# Substitutions in an antibody Fv against a FeoA domain protein

The target is the FeoA domain protein of *Rubripirellula obstinata*: MRVVRNSGCRCRASLDHFLREFSMTLDQLTPGQRGRILRIQGVDSVSSRLREMGFVAGEWVEYVCRAPFSGPVKCGLADARIAVRNGEAKRVEVELIA

The starting binder, with heavy (H:) and light (L:) chains each numbered sequentially: VH: QVQLVESGGGLVKPGGSLRLSCAASGFTFSREWMSWVRQAPGKGLEWVGRIKSKTDGGTTDYAAPVKGRFTFSRDDSKNTLYLQMSSLKTEDTALYYCTTIIQIDLRDLVRREYWGQGTLVTVSS VL: DIQMTQSPSSLSASVGDRVTITCRASQSIGSNLNWYQQKPGKAPKFLIYAASRLAGGVPSRFRGSGSGTDFTLTISSLQPEDFATYYCQQVYGNTYTFGQGTKVEIK

Predicted structure:
Amino acid sequence: MRVVRNSGCRCRASLDHFLREFSMTLDQLTPGQRGRILRIQGVDSVSSRLREMGFVAGEWVEYVCRAPFSGPVKCGLADARIAVRNGEAKRVEVELIA
Amino acid sequence: QVQLVESGGGLVKPGGSLRLSCAASGFTFSREWMSWVRQAPGKGLEWVGRIKSKTDGGTTDYAAPVKGRFTFSRDDSKNTLYLQMSSLKTEDTALYYCTTIIQIDLRDLVRREYWGQGTLVTVSS
Amino acid sequence: DIQMTQSPSSLSASVGDRVTITCRASQSIGSNLNWYQQKPGKAPKFLIYAASRLAGGVPSRFRGSGSGTDFTLTISSLQPEDFATYYCQQVYGNTYTFGQGTKVEIK
């Protein structure tokens, strides 16, 4: 267990890592990471704008950087750089690929 | 109004050097990635390379035929992109365009891509 | 570098014809493909990105399709202003590549 066998803490850390790799959103990536888009959450105007710009299942997206003070995420989609706000980035479900 | 104006083209002998400039206006140059594309007379388009903004790392990627001979640089205080060419070959003869795609904000659904008019480089004995 | 091969190199067509141009990548590029139109003496004009998305102001008679390695540009009813050379461009990864171009000429 956690104390001596310490399996609880180690298991908890392993599970957290595993979940992050299978259930991530664009805002959870870091500079240089790429994810394959699984789906866009929601059916509102934000979701429609994302899909219009090419955030669609099967495409990959790169996390480039984030503006200071919890500002927008700059991501790469093909040859374009797209600034998405934190709430917008949380709509983009990805599978980490590198 | 966005403008990209290339200059510095001319006639140069094989093995020579030449520096091209691209003067930019009408957008925040320091935020944008810039590219060079060339087109030999009567031939197709050829991507030459790209330089990232300094905030995005300032790094460059070059097409294989020019790697090691061409160097991109930028001066954000002058809104100017540079292409330094060295060890020039006759196959470098082309019209050289600078280009950019403006960073897209999701609230503006328009992809804005701009090209200059090009500057002609002729490499000939 | 990823090679892009366009077919045909040139074609002749009449106003009103349906024109189809193909582009093949030497490896899968997903939907990371642009199309450009260029008229003599002019800079290229951006037409299509992400294989199928029309750029602003581009007439709906232009359609892009495909993914992976095989891509198509279709002009459903050719107009006089559409006689030009068309280029595909892969934008996968860190280095980009144009196809060799397809010249669309008046018949």
């Amino acid at each position: 267990m956690r104390v001596v066998r310490n399996s609880g803490c180690r298991c908890r850390a392993s599970l957290d890592h595993f979940l992050r790799e299978f259930s991530m959103t664009l805002d959870q990536l870091t500079p240089g990471q790429r994810g394959r888009i699984l789906r866009i959450q929601g059916v509102d105007s934000v979701s429609s704008r994302l899909r219009e710009m090419g955030f669609v299942a099967g495409e990959w997206v790169e996390y480039v950087c984030r503006a200071p003070f919890s500002g927008p995420v700059k991501c790469g989609l093909a040859d374009a750089r797209i600034a998405v706000r934190n709430g917008e980035a949380k709509r983009v479900e990805v599978e980490l690929i590198a | 109004q966005v403008q990209l104006v290339e200059s510095g083209g001319g006639l140069v002998k094989p093995g020579g050097s030449l520096r091209l400039s691209c003067a930019a206006s009408g957008f925040t140059f320091s935020r944008e990635w810039m590219s060079w594309v060339r087109q030999a007379p009567g031939k197709g388009l050829e991507w030459v390379g790209r330089i990232k903004s300094k905030t995005d790392g300032g790094t460059t990627d070059y097409a294989a035929p020019v790697k090691g001979r061409f160097t991109f640089s930028r001066d954000d205080s002058k809104n100017t992109l540079y292409l330094q060419m060295s060890s020039l070959k006759t196959e470098d003869t082309a019209l050289y365009y600078c280009t950019t795609i403006i960073q897209i904000d999701l609230r503006d659904l328009v992809r804005r891509e701009y090209w200059g008019q090009g500057t002609l480089v002729t490499v000939s004995s | 570098d990823i090679q892009m091969t366009q077919s045909p190199s040139s074609l002749s067509a009449s106003v009103g014809d349906r024109v189809t141009i193909t582009c093949r990548a030497s490896q899968s590029i997903g939907s990371n493909l642009n199309w450009y139109q260029q008229k003599p003496g002019k800079a290229p004009k951006f037409l299509i990105y992400a294989a199928s998305r029309l750029a602003g102001g581009v007439p709906s008679r232009f359609r892009g399709s495909g993914s992976g390695t095989d891509f198509t540009l279709t002009i459903s009813s050719l107009q006089p202003e559409d006689f030009a050379t068309y280029y595909c461009q892969q934008v996968y990864g860190n280095t980009y590549t144009f196809g060799q171009g397809t010249k669309v000429e008046i018949k």

All structures and outcomes here are computational predictions, not measurements.

## Trial 1: Asparagine in place of H:Leu106

Bearing H:Asn106, the binder is predicted to bind far less strongly. In CDR-H3, the leucine rests against target Arg49, Leu50, Val84 and Glu88 and pairs its backbone with target Ala83. Asparagine keeps no stable contact, probably because a small polar amide suits this partly hydrophobic site poorly. The starting design remains the running best.

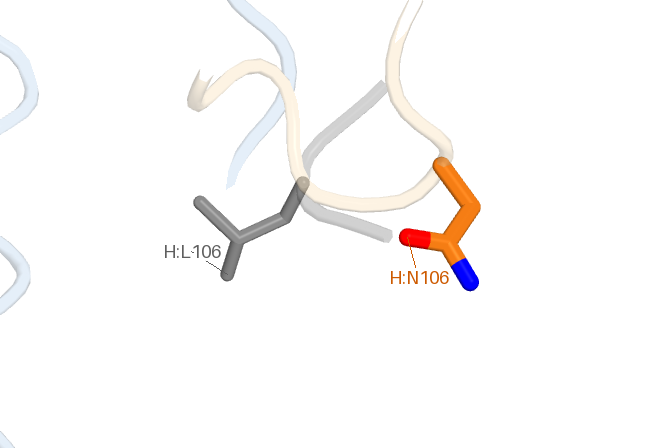
Asparagine (orange) in place of H:Leu106 (gray, overlaid), with no target residue (blue elsewhere) near enough to draw. Here and below, any dashes link polar atoms that lie close in one sampled model; the text counts only contacts that most of the models share.

## Trial 2: Valines in place of L:Asn34 and L:Arg53

Predicted binding by the double valine variant trails that of the running best. L:Asn34 gives up a hydrogen bond to target Asp79, and L:Arg53 one to the backbone of target Arg51. L:Val53 does touch target Glu52, but a hydrocarbon side chain can replace neither bond. Either loss could be responsible.

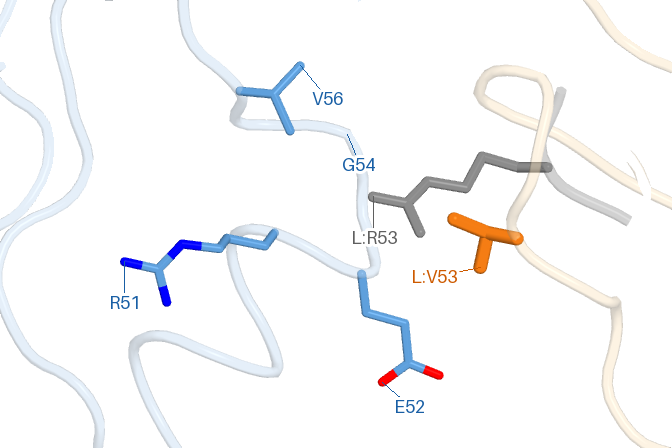
Valine in place of L:Arg53, near target Arg51 and Glu52.

## Trial 3: Arginine in place of H:Lys52

The H:Arg52 variant outperforms the running best in modelled binding and is carried forward. Here the CDR-H2 lysine has no consistent partner, whereas arginine forms a salt bridge with Glu62 on a target strand. Its longer reach and broad guanidinium group may fit that carboxylate better.

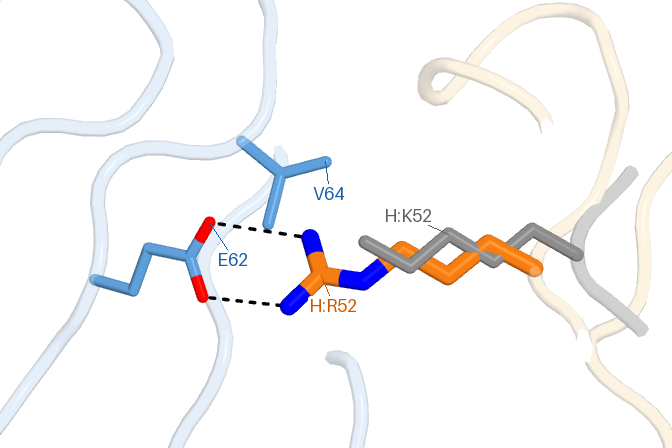
Arginine in place of H:Lys52, near target Glu62 and Val64.

## Trial 4: Tyrosine in place of H:Arg111

Should tyrosine replace H:Arg111, recognition is expected to deteriorate sharply. This CDR-H3 arginine forms a salt bridge with target loop residue Asp79, which neutral tyrosine cannot reproduce. The variant cannot be placed reliably on the target, so that explanation is tentative.

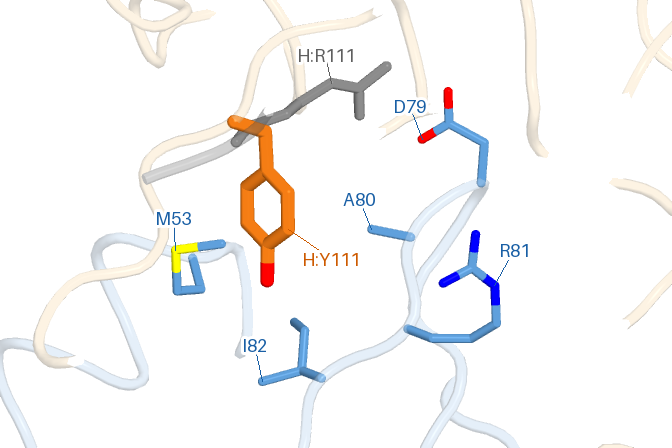
Tyrosine in place of H:Arg111, overlaid on the earlier pose near target Met53 and Asp79.

## Trial 5: Leucine in place of H:Arg52, tyrosine in place of L:Asn32

The computed effect of H:Leu52 with L:Tyr32 is reduced target engagement. Leucine forfeits the bridge to target Glu62. Tyrosine trades a hydrogen bond to target Glu59 for broader packing and a bond to the backbone of target Trp60. The lost bridge is a plausible cause, though the substitutions are not separated.

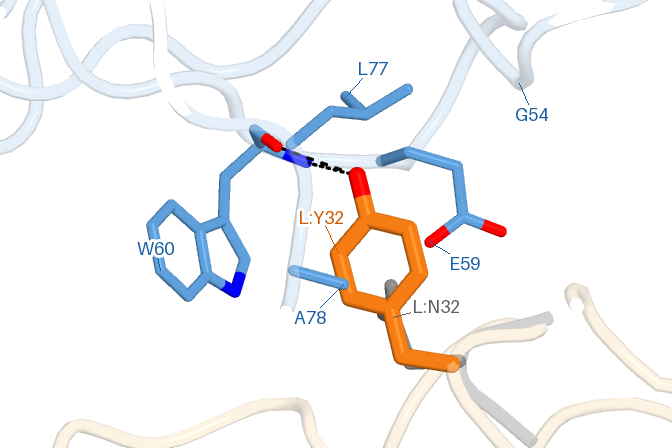
Tyrosine in place of L:Asn32, near target Glu59, Trp60, Leu77 and Ala78.

## Trial 6: Lysine in place of L:Val91

Predicted binding with L:Lys91 worsens greatly. The CDR-L3 valine lies against target Ala78 and Asp79. Lysine keeps only the alanine contact, the binder shifts, and H:Gln103 loses target Lys74 and Arg81. The site appears too tight for a long, charged side chain.

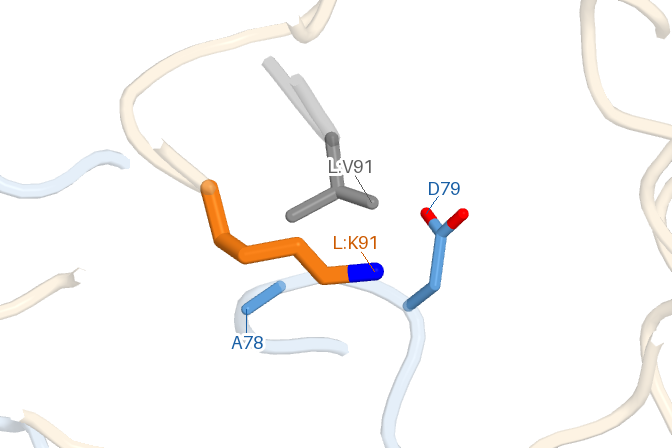
Lysine in place of L:Val91, near target Ala78 and Asp79.

## Trial 7: Alanine in place of H:Ile104, serine in place of L:Tyr96

Bearing H:Ala104 and L:Ser96, the binder is predicted to bind much less strongly. Alanine preserves backbone pairing with target Arg81 and Ala83 but lacks isoleucine's packing against target Met53 and Ile82. Serine loses tyrosine's contacts with target Ala78 and Asp79. Either truncation, or both, may leave the interface underfilled.

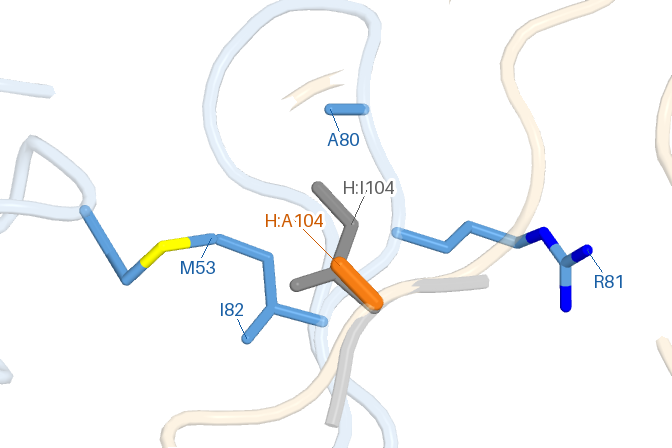
Alanine in place of H:Ile104, near target Met53, Arg81 and Ile82.

## Trial 8: Tyrosine in place of H:Arg107, arginine in place of L:Asn32

Modelled binding by the variant with H:Tyr107 and L:Arg32 surpasses that of the running best, and both are kept. H:Arg107 sits near the like charge of target Arg85; tyrosine instead leans on target Arg49 and hydrogen-bonds to target Glu88. In CDR-L1, arginine turns a hydrogen bond with target Glu59 into a salt bridge and bonds to the backbone of target Trp60. Both plausibly improve charge matching, but their shares are unknown.

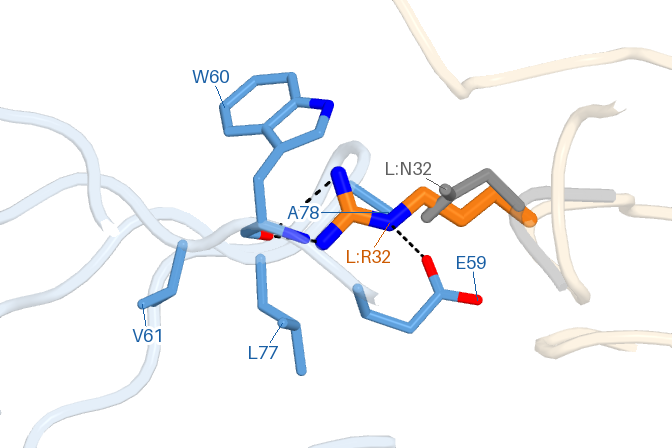
Arginine in place of L:Asn32, near target Glu59, Trp60 and Ala78.

## Trial 9: Leucine in place of H:Ile102, tyrosine in place of L:Asn94

The variant with H:Leu102 and L:Tyr94 parallels the running best in predicted binding and is not kept. Leucine only grazes target Arg81, where isoleucine has no lasting contact. Tyrosine exchanges a hydrogen bond to target Arg34 for one to target Glu62 and wider packing. H:Ile104 meanwhile loses target Ile82, perhaps offsetting any gain.

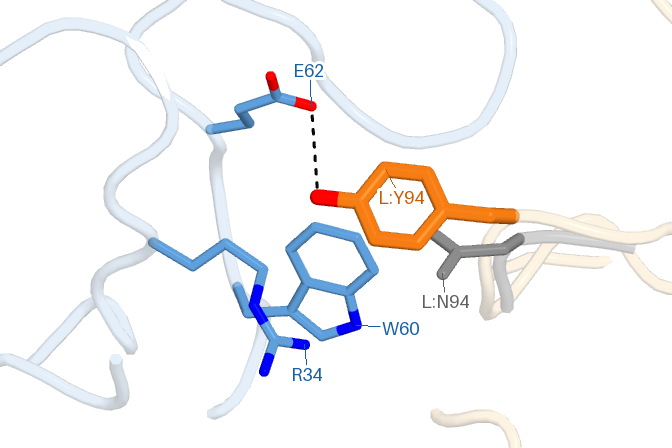
Tyrosine in place of L:Asn94, near target Arg34, Trp60 and Glu62.

## Trial 10: Arginine in place of L:Val91

Should arginine replace L:Val91, recognition is expected to deteriorate severely. Arginine loses target Ala78 and touches target Asp79 without forming a salt bridge, while H:Ile101 loses its contact with that aspartate. As with lysine, fit seems to matter more than opposite charge.

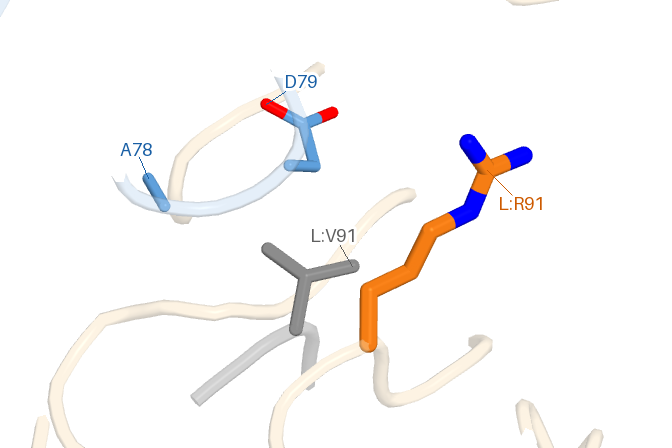
Arginine in place of L:Val91, near target Ala78 and Asp79.

## Trial 11: Valine in place of H:Leu109, glutamate in place of L:Tyr96

With H:Val109 and L:Glu96, computed engagement is comparable to that of the running best, which stays. Leucine and valine alike only brush target Arg49. Glutamate gives up most of tyrosine's contact with target Asp79, suggesting that the ring is dispensable here.

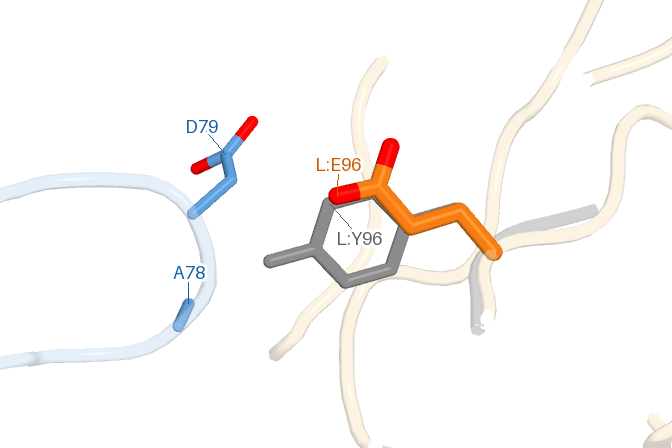
Glutamate in place of L:Tyr96, near target Ala78 and Asp79.

## Trial 12: Valine in place of H:Asp108, tyrosine in place of L:Arg32

Predicted binding with H:Val108 and L:Tyr32 worsens greatly. The backbone hydrogen bond from H:Asp108 to target Arg49 disappears, and tyrosine keeps the contacts with target Trp60 but not the bridge to target Glu59. The binder shifts, breaking the backbone pairing of H:Ile104 with target Arg81. Either substitution could cause this.

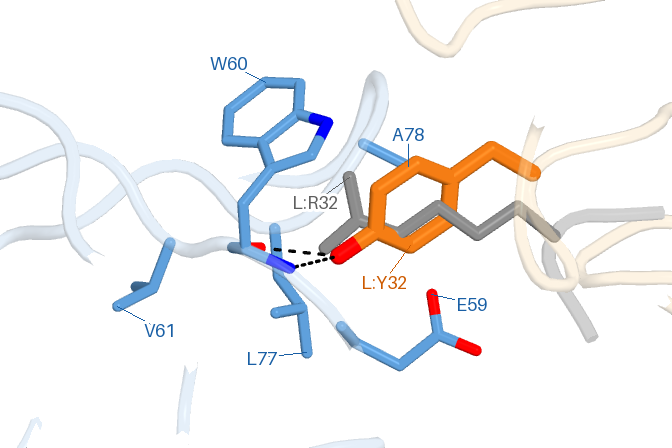
Tyrosine in place of L:Arg32, near target Glu59, Trp60 and Ala78.

## Trial 13: Valine in place of H:Trp33

Bearing H:Val33, the binder is predicted to bind far less strongly. The CDR-H1 tryptophan spans target Val64 and Arg81, a surface probably too broad for valine. No dependable pose emerges, so the new contacts are unknown.

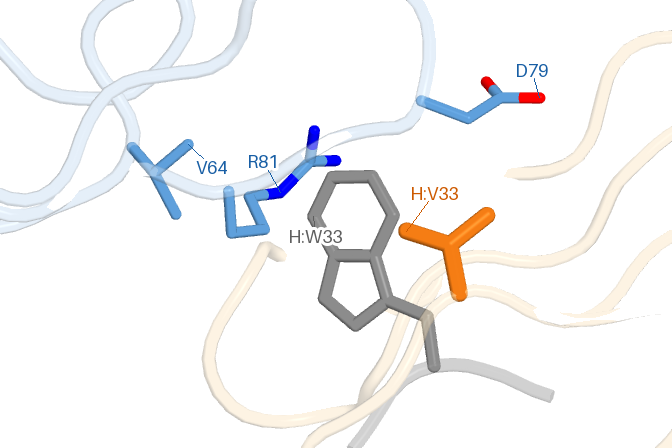
Valine in place of H:Trp33, with target Val64, Asp79 and Arg81.

## Trial 14: Phenylalanine in place of L:Tyr92

Modelled binding by the L:Phe92 variant resembles that of the running best, so tyrosine stays. Both rings lie against target Trp60, although a backbone hydrogen bond to it lapses. The hydroxyl appears to add little.

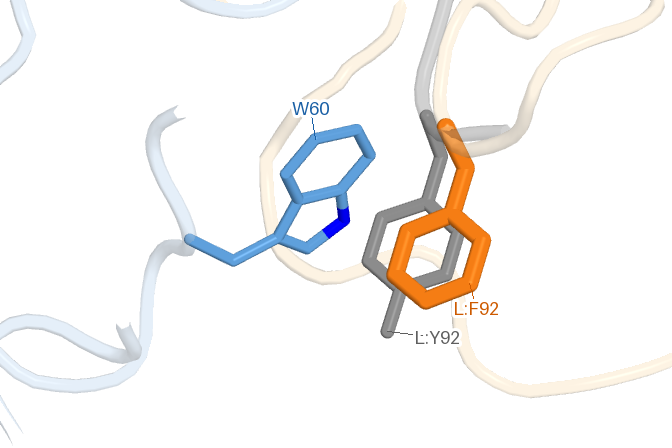
Phenylalanine in place of L:Tyr92, near target Trp60.

## Trial 15: Tyrosine in place of H:Glu32, arginine in place of L:Asn94

The variant with H:Tyr32 and L:Arg94 greatly underperforms the running best in predicted binding. Tyrosine loses glutamate's salt bridge to target Arg81, and arginine puts a like charge beside target Arg34, where asparagine makes a hydrogen bond. Both changes look electrostatically unfavorable, though neither is tested alone.

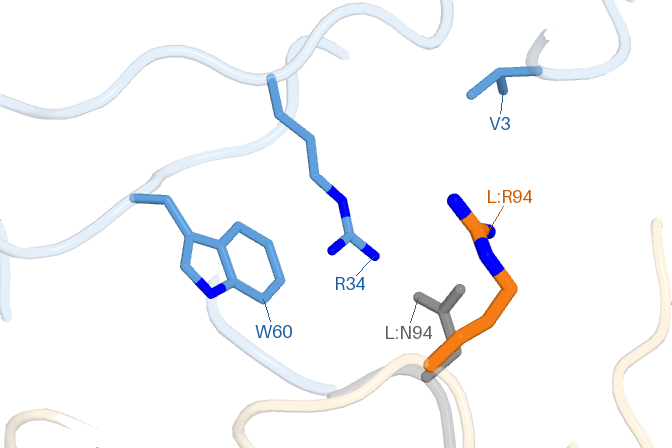
Arginine in place of L:Asn94, near target Arg34 and Trp60.

## Trial 16: Lysine in place of H:Arg52

Should lysine return in place of H:Arg52, recognition is expected to deteriorate. This time lysine also bridges to target Glu62, and it avoids arginine's closeness to target Arg34. The contacts therefore do not explain the result, although it agrees with trial 3.

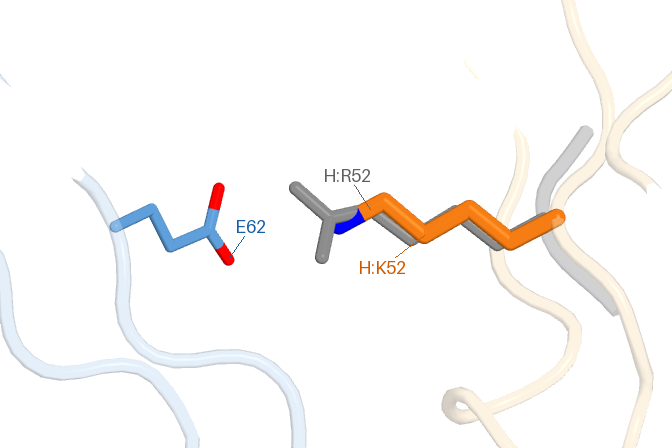
Lysine in place of H:Arg52, near target Glu62.

## The overall best design

The design from trial 8, carrying H:Arg52, H:Tyr107 and L:Arg32, is predicted to bind far better than the start: VH: QVQLVESGGGLVKPGGSLRLSCAASGFTFSREWMSWVRQAPGKGLEWVGRIRSKTDGGTTDYAAPVKGRFTFSRDDSKNTLYLQMSSLKTEDTALYYCTTIIQIDLYDLVRREYWGQGTLVTVSS VL: DIQMTQSPSSLSASVGDRVTITCRASQSIGSRLNWYQQKPGKAPKFLIYAASRLAGGVPSRFRGSGSGTDFTLTISSLQPEDFATYYCQQVYGNTYTFGQGTKVEIK

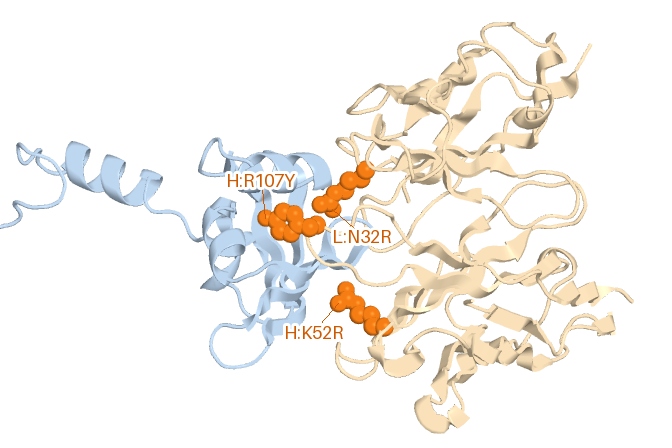
The final complex, with the target pale blue, the binder pale orange and the substituted side chains as orange spheres.

## What this target wants from a binder

The predictions favor a CDR-H3 that pairs its backbone with target Arg81 and Ala83 and supplies hydrophobic bulk at H:Leu106 and probably H:Ile104. They also favor a broad ring at H:Trp33 and a compact nonpolar side chain at L:Val91.

Around these, the models prefer matched charges: H:Arg111 for target Asp79, and H:Arg52, rather than lysine, for target Glu62. Paired substitutions give less direct support to L:Arg32 at target Glu59, H:Glu32 at target Arg81, and neutral H:Tyr107 by target Arg49 and Glu88.

Conservative changes appear tolerated at H:Ile102, H:Leu109 and L:Tyr92, as does glutamate in place of L:Tyr96. The predictions argue against shrinking the main packing residues or making them polar, removing salt bridges, putting long basic side chains in place of L:Val91, and probably adding positive charge at L:Asn94.